Researcher: The target is an XRE family transcriptional regulator from Lachnospiraceae.

Target sequence: MSSYKKELNDFLREKMRSYRKEHAYSQEHMAEMIRIAPRSYFDQEHGKYGFSALSFVMFLLAFPEEEMMEMLGEIRALLGHTKKDEAARTL

Starting nanobody, numbered sequentially: EVQLVESGGGLVQPGGSLRLSCVGSGRLSRYSIMGWYRQAPGQEPEFLARIFYTVKPTYADSVKGRFTISRDLAKSTVYLQMDYLKPEDTAVYYCNAQRIYGKGEAWGQGTQVTVSS

Computed backbone of the complex, before any changes:
């Protein structure tokens, strides 16, 4: 179970970093978008702390519905990669 | 709004190896599926490999065991490692980006791979 926590945190960190870089946003802009302190965003993007459920929800809400669904599809693929449950991939 | 550029093609001897790179610019993170295709003159395009996010690679039978796809998100790059190359692998190789649920597709310009003695 610890591998899922690490994998999900790594996924969210890389997604936030990619989103920020692709839009040429500052870390302060990202912090404002997901409504956390800039230092908290910096620490999360650099892996010092895991992401809170609030940060995740606010990040998802920044996406149009189609892009949000793509991210959820990636999460489903990532979790199925552990080979413990193939049901999510077949549904 | 996303651009894909392949590199790493060239001339290689049979049995040799080559690593192709595909660098994306723009909104690449919107494309959850990355893949490689090839086309030889007078032939239909052939699917080679695809990867979902950074996991679950899938390969065509013709290259399974010889080719490996991987993705480096930090570098916005997808790789195709090609080992044990044969003359029949000679083709133009294309990088492709697709979505799981959304519509839209992007292609690179292609890079030539030639396997000959």
């Amino acid at each position: 179970m610890s591998s899922y926590k690490k994998e999900l945190n790594d996924f969210l960190r890389e997604k936030m970093r990619s989103y920020r870089k692709e839009h040429a946003y500052s870390q302060e802009h990202m912090a404002e978008m997901i409504r956390i302190a800039p230092r908290s965003y910096f620490d999360q993007e650099h892996g010092k702390y895991g992401f809170s459920a609030l940060s995740f929800v606010m990040f998802l809400l920044a996406f149009p519905e189609e892009e949000m669904m793509e991210m959820l599809g990636e999460i489903r693929a990532l979790l199925g990669h552990t080979k413990k449950d193939e049901a999510a991939r077949t549904l | 709004e996303v651009q894909l550029v392949e590199s790493g093609g060239g001339l290689v001897q049979p049995g040799g190896s080559l690593r192709l790179s595909c660098v994306g610019s723009g909104r690449l993170s919107r494309y959850s599926i990355m893949g490689w295709y090839r086309q030889a003159p007078g032939q239909e395009p052939e699917f080679l490999a695809r990867i979902f996010y950074t996991v679950k690679p899938t390969y065509a039978d013709s290259v399974k065991g010889r080719f490996t796809i991987s993705r480096d998100l930090a570098k916005s790059t997808v790789y195709l490692q090609m080992d044990y190359l044969k003359p029949e692998d000679t083709a133009v190789y294309y990088c492709n980006a697709q979505r799981i649920y959304g519509k839209g597709e992007a292609w690179g310009q292609g890079t030539q791979v030639t396997v000959s003695s």

Modeller: All structures and binding outcomes here are computed predictions, not measurements.

Researcher: The first step changes the binder's serine 29 to tyrosine, lysine 56 to arginine and tyrosine 101 to arginine. Ser29 hydrogen-bonds to target Lys15 and Glu22, Lys56 grazes His81, and Tyr101 lies against Met69, Glu70 and Gly73, bonding to Arg76. Does the binder stick better?

Modeller: Yes, predicted binding improves, making this the baseline. The pose shifts. Tyr29 keeps both bonds and covers target Lys15, Ser18, Tyr19 and Glu22. Arg56 bonds to the target backbone at Ala77 and Leu78, and Arg101 at Met69. Added packing and positive charge plausibly suit this acidic surface, though no change is isolated.

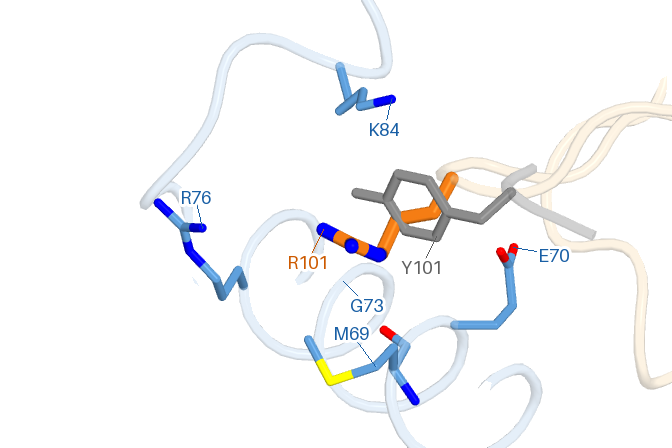
Tyrosine 101 to arginine near target Met69, Glu70 and Arg76, with the old side chain gray, the new orange and target residues blue. Each close-up shows one of several predicted models, with close polar atoms joined by dashes; the text counts only contacts that most of the models share.

Researcher: What happens with arginine 30 to lysine, arginine 99 to histidine, arginine 101 to isoleucine and glycine 102 to tyrosine? Arg30 pairs with target Glu22, Arg99 with Glu67 and Glu70; Arg101 and Gly102 make backbone bonds to Glu70.

Modeller: Predicted binding gets much weaker, and no reliable pose emerges. Losing positive charge beside the target's glutamates may contribute.

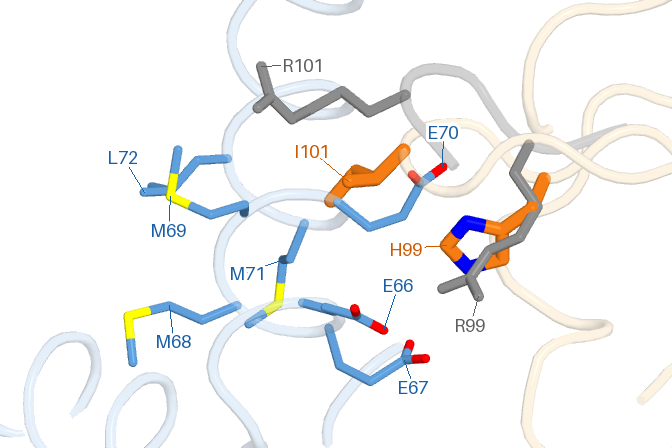
Arginine 101 to isoleucine and arginine 99 to histidine, overlaid on the earlier pose near target Glu67, Met69 and Glu70.

Researcher: Could tyrosine 29 to phenylalanine, arginine 30 to phenylalanine, isoleucine 100 to methionine and glycine 102 to asparagine boost binding? The first two bond to target Glu22, the others to Glu70.

Modeller: No, they likely reduce it. Both phenylalanines reach target Phe63 and Met71, Met100 adds Ala77, and Asn102 adds Glu66. But salt bridges from binder positions 27 and 30 to target Glu22 vanish, as does Arg99's to Glu67, perhaps outweighing the extra packing.

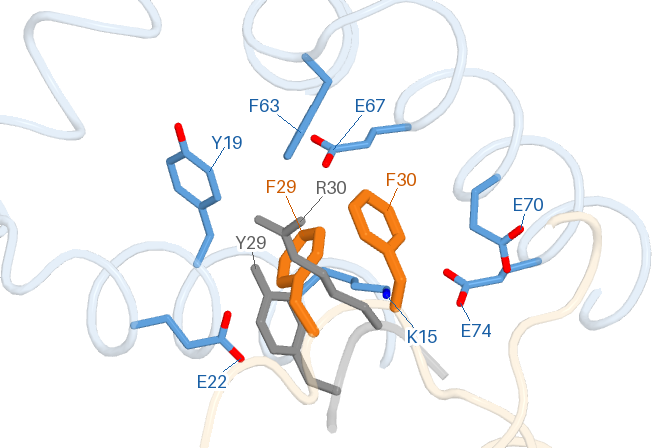
Tyrosine 29 and arginine 30 to phenylalanine, near target Tyr19, Glu22 and Phe63.

Researcher: Predict how arginine 27 to tyrosine and tyrosine 29 to serine shift affinity. Arg27 pairs with target Glu22, and Tyr29 lies along that helix.

Modeller: Downward; affinity likely drops. Tyr27 only brushes target Glu22, while Ser29 bonds to it without the ring's packing. Either loss could explain this.

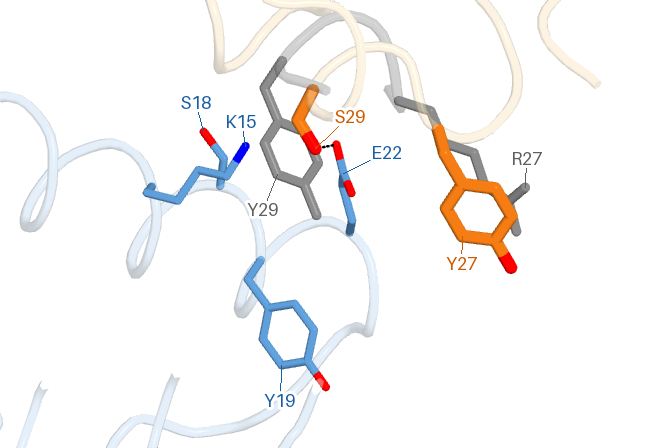
Tyrosine 29 to serine and arginine 27 to tyrosine, near target Lys15, Tyr19 and Glu22.

Researcher: Do isoleucine 33 to leucine and isoleucine 100 to tryptophan help? Ile33 grazes target Ala88; Ile100 rests on Gly73 and Glu74, its backbone bonded to Glu70.

Modeller: No, predicted binding is far worse. Leu33 makes no lasting contact, and Trp100 reaches target Ala77 but loses the Glu70 bond. The pose moves, and binder Tyr29 and Arg30 release target Glu22. The indole may be too bulky against this helix.

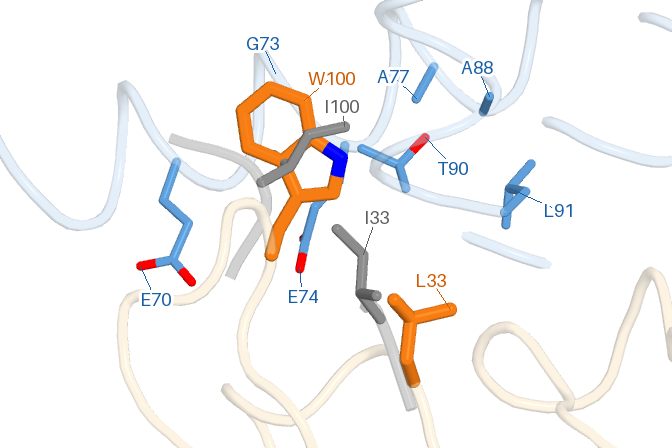
Isoleucine 100 to tryptophan and isoleucine 33 to leucine, near target Gly73, Glu74 and Ala88.

Researcher: What about serine 32 to histidine, arginine 50 to tyrosine, isoleucine 100 to tyrosine and arginine 101 to asparagine? These touch target Glu74, Asp85, Gly73 and Met69, respectively.

Modeller: Binding is predicted to weaken sharply. Without a trustworthy pose, contacts cannot say why.

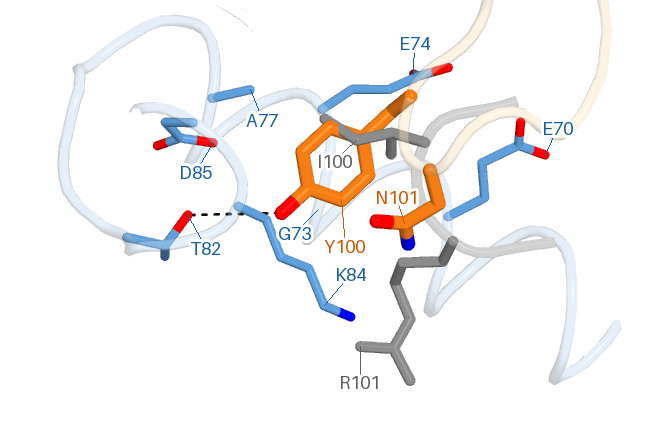
Isoleucine 100 to tyrosine and arginine 101 to asparagine, near target Glu70, Gly73 and Glu74.

Researcher: Could tyrosine 29 to asparagine and tyrosine 53 to asparagine strengthen binding? Tyr29 spans the target helix from Lys15 to Glu22, and Tyr53 leans on Phe11.

Modeller: No, they likely weaken it. Both asparagines merely skim the target. Binder Arg56 gains a salt bridge to target Glu7, but small polar groups apparently cannot replace the rings' broad contact.

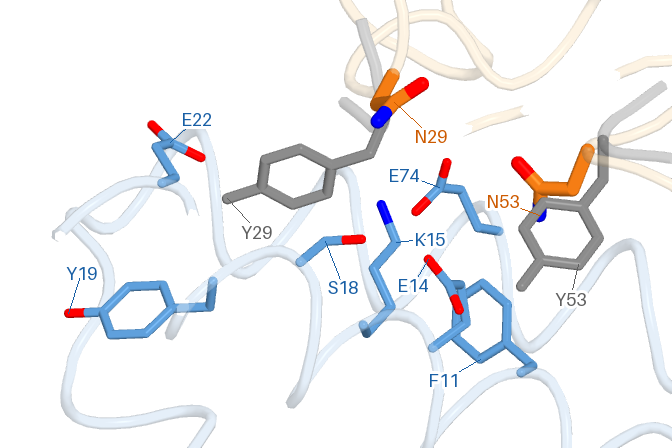
Tyrosines 29 and 53 to asparagine, near target Phe11, Lys15 and Glu22.

Researcher: Which way do tyrosine 53 to phenylalanine and isoleucine 100 to valine move affinity? Tyr53 meets target Phe11; Ile100 meets Glu70, Gly73 and Glu74.

Modeller: Upward; affinity likely rises, and both join the baseline. Phe53 adds target Glu14, while Val100 preserves isoleucine's contacts. In a shifted pose, binder Ser32 bonds to target Glu74, and Arg56 trades its Ala77 bond for a Glu7 salt bridge. Slightly smaller side chains may seat better.

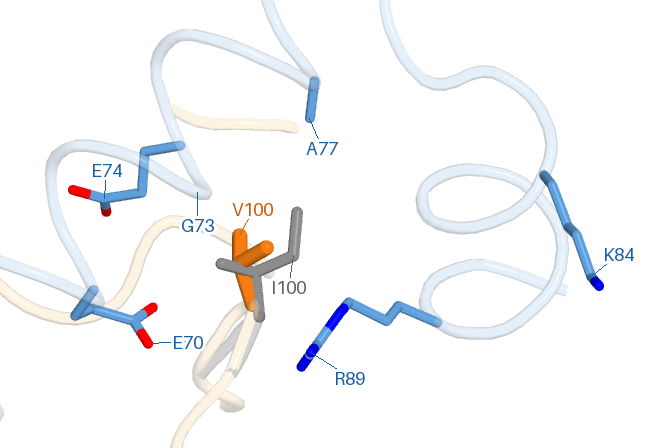
Isoleucine 100 to valine, near target Glu70, Gly73 and Glu74.

Researcher: Does the binder hold better with glycine 26 to serine, leucine 28 to alanine, glycine 102 to leucine and glycine 104 to aspartate? Gly26 grazes target Glu22, Gly102 bonds to Glu70, and the others lack steady contacts.

Modeller: Yes, modelled binding improves, and all four enter the baseline. Ser26 settles against target Glu22. Leu102 keeps the backbone bond and packs against Glu66 and Glu70, whose carbon stems can accommodate a nonpolar neighbour. Ala28 and Asp104 stay off the target. The added packing may explain the gain.

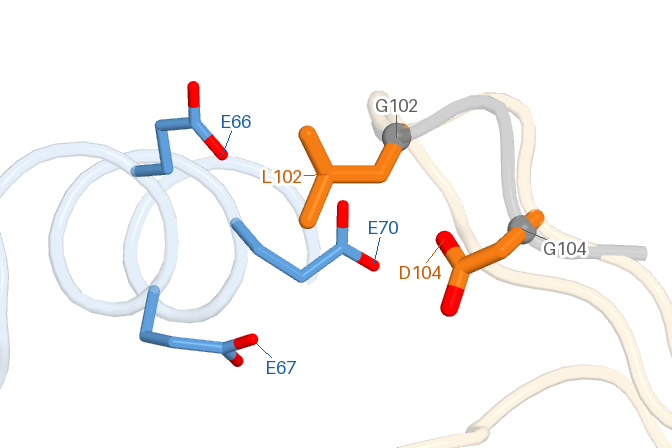
Glycine 102 to leucine and glycine 104 to aspartate, near target Glu66, Glu67 and Glu70.

Researcher: What follows from arginine 50 to histidine, phenylalanine 53 to isoleucine and arginine 56 to leucine? Arg50 touches target Leu91, Phe53 covers Asp10, Phe11 and Glu14, and Arg56 pairs with Glu7.

Modeller: Predicted binding gets weaker. His50 and Leu56 disengage, and Ile53 retains only target Phe11. The lost salt bridge and narrower packing are plausible causes.

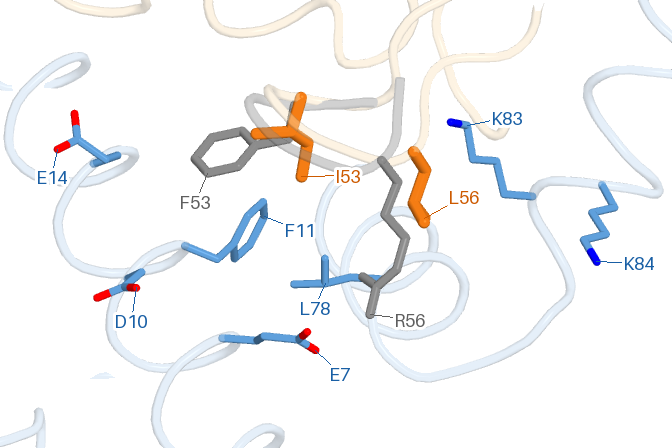
Arginine 56 to leucine and phenylalanine 53 to isoleucine, near target Glu7, Phe11 and Glu14.

Researcher: Could threonine 58 to tyrosine, valine 100 to tyrosine, arginine 101 to valine and leucine 102 to tyrosine boost binding? Thr58 has no steady partner; the others grip the target helix around Glu70.

Modeller: No, they likely reduce it. The pose shifts, and the tyrosines add target Ala87, Ala77 and Met69, respectively. Val101 cannot make arginine's bond to the Met69 backbone and lacks its charge, which may cost more than the rings supply.

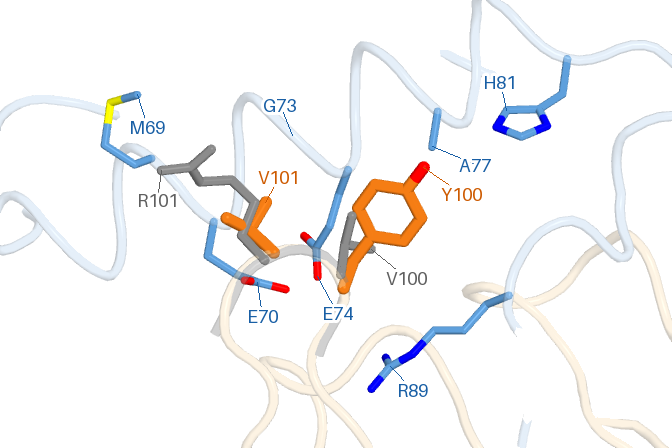
Valine 100 to tyrosine and arginine 101 to valine, near target Met69, Glu70 and Ala77.

Researcher: Predict the effect of phenylalanine 52 to asparagine and arginine 101 to threonine. Phe52 lies on target Glu74, Ala77 and Leu78; Arg101 on Met69, Glu70 and Gly73.

Modeller: Affinity likely drops steeply, and the binder's placement becomes uncertain. Short polar groups probably cannot cover either patch.

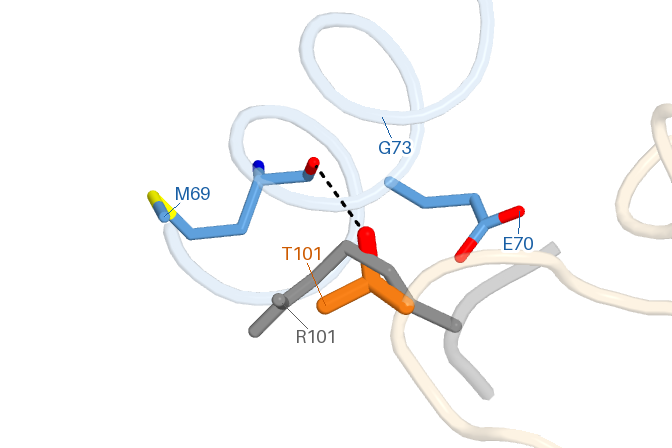
Arginine 101 to threonine, near target Met69, Glu70 and Gly73.

Researcher: Do isoleucine 33 to valine, phenylalanine 53 to histidine, arginine 56 to glycine and arginine 101 to tyrosine improve things? Ile33 brushes target Leu91, while the others engage Phe11, Glu7 and Met69, respectively.

Modeller: No, predicted binding is much worse. Val33 loses touch, His53 keeps only target Phe11, Gly56 forfeits the salt bridge, and Tyr101 loses Gly73 and the Met69 bond. These losses probably accumulate.

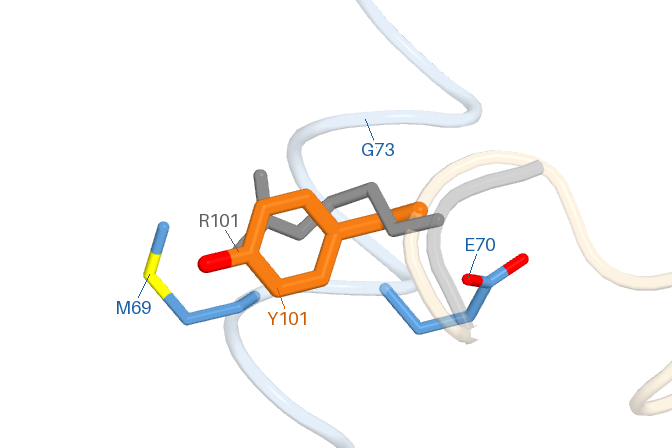
Arginine 101 to tyrosine, near target Met69, Glu70 and Gly73.

Researcher: What happens with phenylalanine 52 to valine, phenylalanine 53 to histidine and arginine 99 to tyrosine? The phenylalanines cover target Leu78 and Phe11, and Arg99 pairs with Glu67 and Glu70.

Modeller: Expected binding weakens greatly, with no dependable pose. Giving up nonpolar surface and a charge together may be responsible.

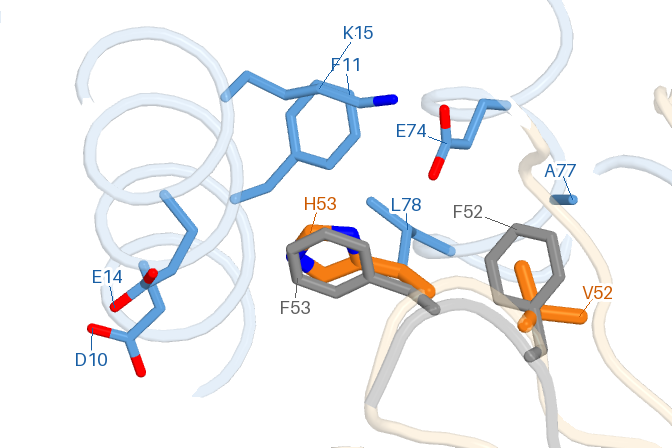
Phenylalanine 53 to histidine and phenylalanine 52 to valine, near target Phe11, Ala77 and Leu78.

Researcher: Could tyrosine 29 to serine, isoleucine 33 to glycine, phenylalanine 53 to tryptophan and arginine 101 to tyrosine raise affinity? They currently meet target Tyr19, Leu91, Phe11 and Met69, respectively.

Modeller: No, they likely lower it substantially. Ser29 scarcely reaches the target, Gly33 loses contact, Trp53 holds only target Phe11, and Tyr101 lacks the Met69 bond. The pose moves, breaking salt bridges from binder Arg27 and Arg30. A larger ring at 53 apparently buys no extra coverage.

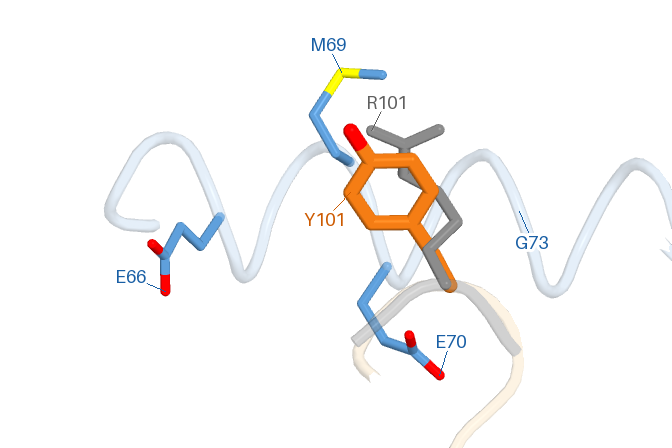
Arginine 101 to tyrosine, near target Glu66, Met69 and Glu70.

Researcher: Where does affinity go with tyrosine 31 to valine, phenylalanine 52 to methionine, arginine 56 to serine and arginine 101 to tryptophan? Tyr31 grazes target Glu74; the others contact Leu78, Glu7 and Met69, respectively.

Modeller: Far downward, by prediction. No convincing pose remains to explain it, though two more positive charges are missing than in the baseline.

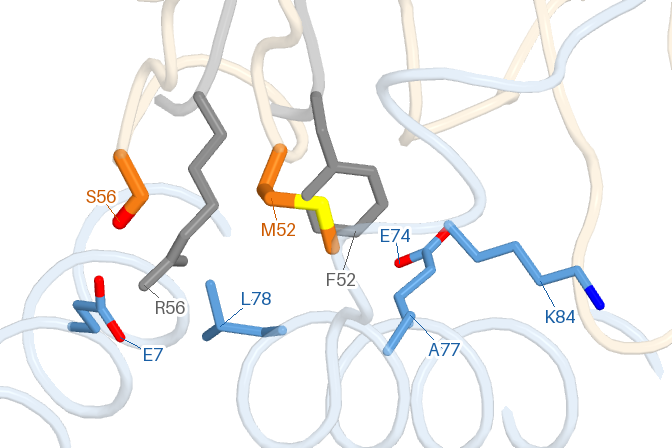
Phenylalanine 52 to methionine and arginine 56 to serine, near target Glu7, Ala77 and Leu78.

Researcher: Does the binder stick better with serine 26 to glycine, tyrosine 29 to serine and arginine 56 to proline? The first two touch target Glu22, and Arg56 pairs with Glu7.

Modeller: No, predicted binding worsens. Gly26 and Pro56 disengage, Ser29 only skims target Ser18 and Glu22, and binder Phe53 slips off target Glu14 as the pose shifts. Lost packing and charge pairing probably both matter.

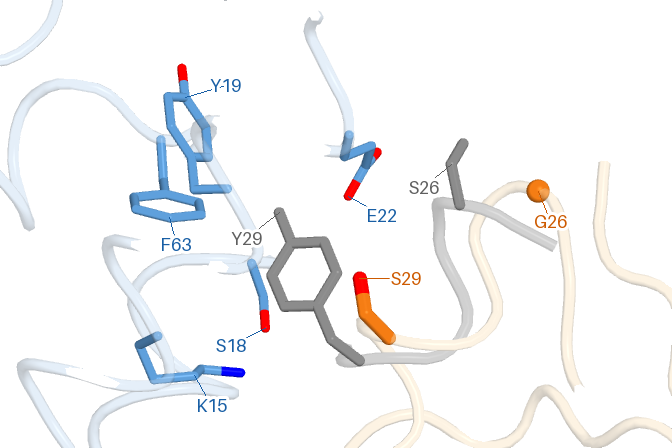
Tyrosine 29 to serine and serine 26 to glycine, near target Ser18, Tyr19 and Glu22.

Researcher: Which design comes out best?

Modeller: The baseline combining steps one, eight and nine, predicted to bind far better than the start, with a confidently modelled interface.

Final sequence: EVQLVESGGGLVQPGGSLRLSCVGSSRAYRYSIMGWYRQAPGQEPEFLARIFFTVRPTYADSVKGRFTISRDLAKSTVYLQMDYLKPEDTAVYYCNAQRVRLKDEAWGQGTQVTVSS

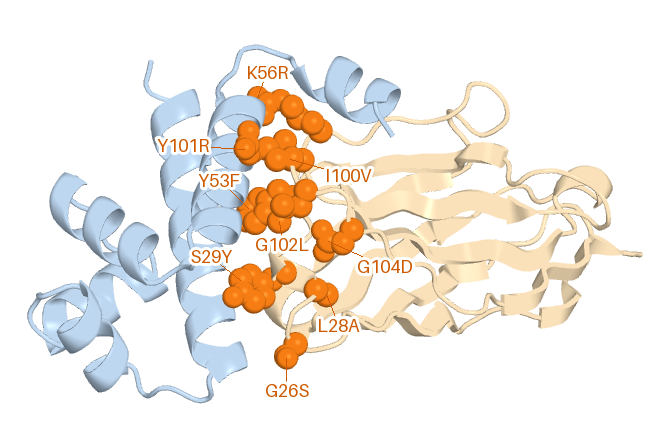
The whole final complex, target pale blue and binder pale orange, with side chains that differ from the start as orange spheres.

Researcher: What does this target want from a binder?

Modeller: The predictions favor arginines facing its glutamates: binder 27 and 30 at target Glu22, 30 and 99 at Glu67, 99 at Glu70, and 56 at Glu7. They favor rings lying across its helices: binder Tyr29 over target Lys15 to Glu22, Phe52 on Ala77 and Leu78, and Phe53 on Phe11. In CDR3, binder Val100, Arg101 and Leu102 clasp target Glu70 through their backbones, with Arg101 also bonding to Met69.

They disfavor removing those arginines, replacing the rings with small polar groups, and placing bulky aromatics at binder position 100. Every step combines changes, so these single-position preferences remain inferences.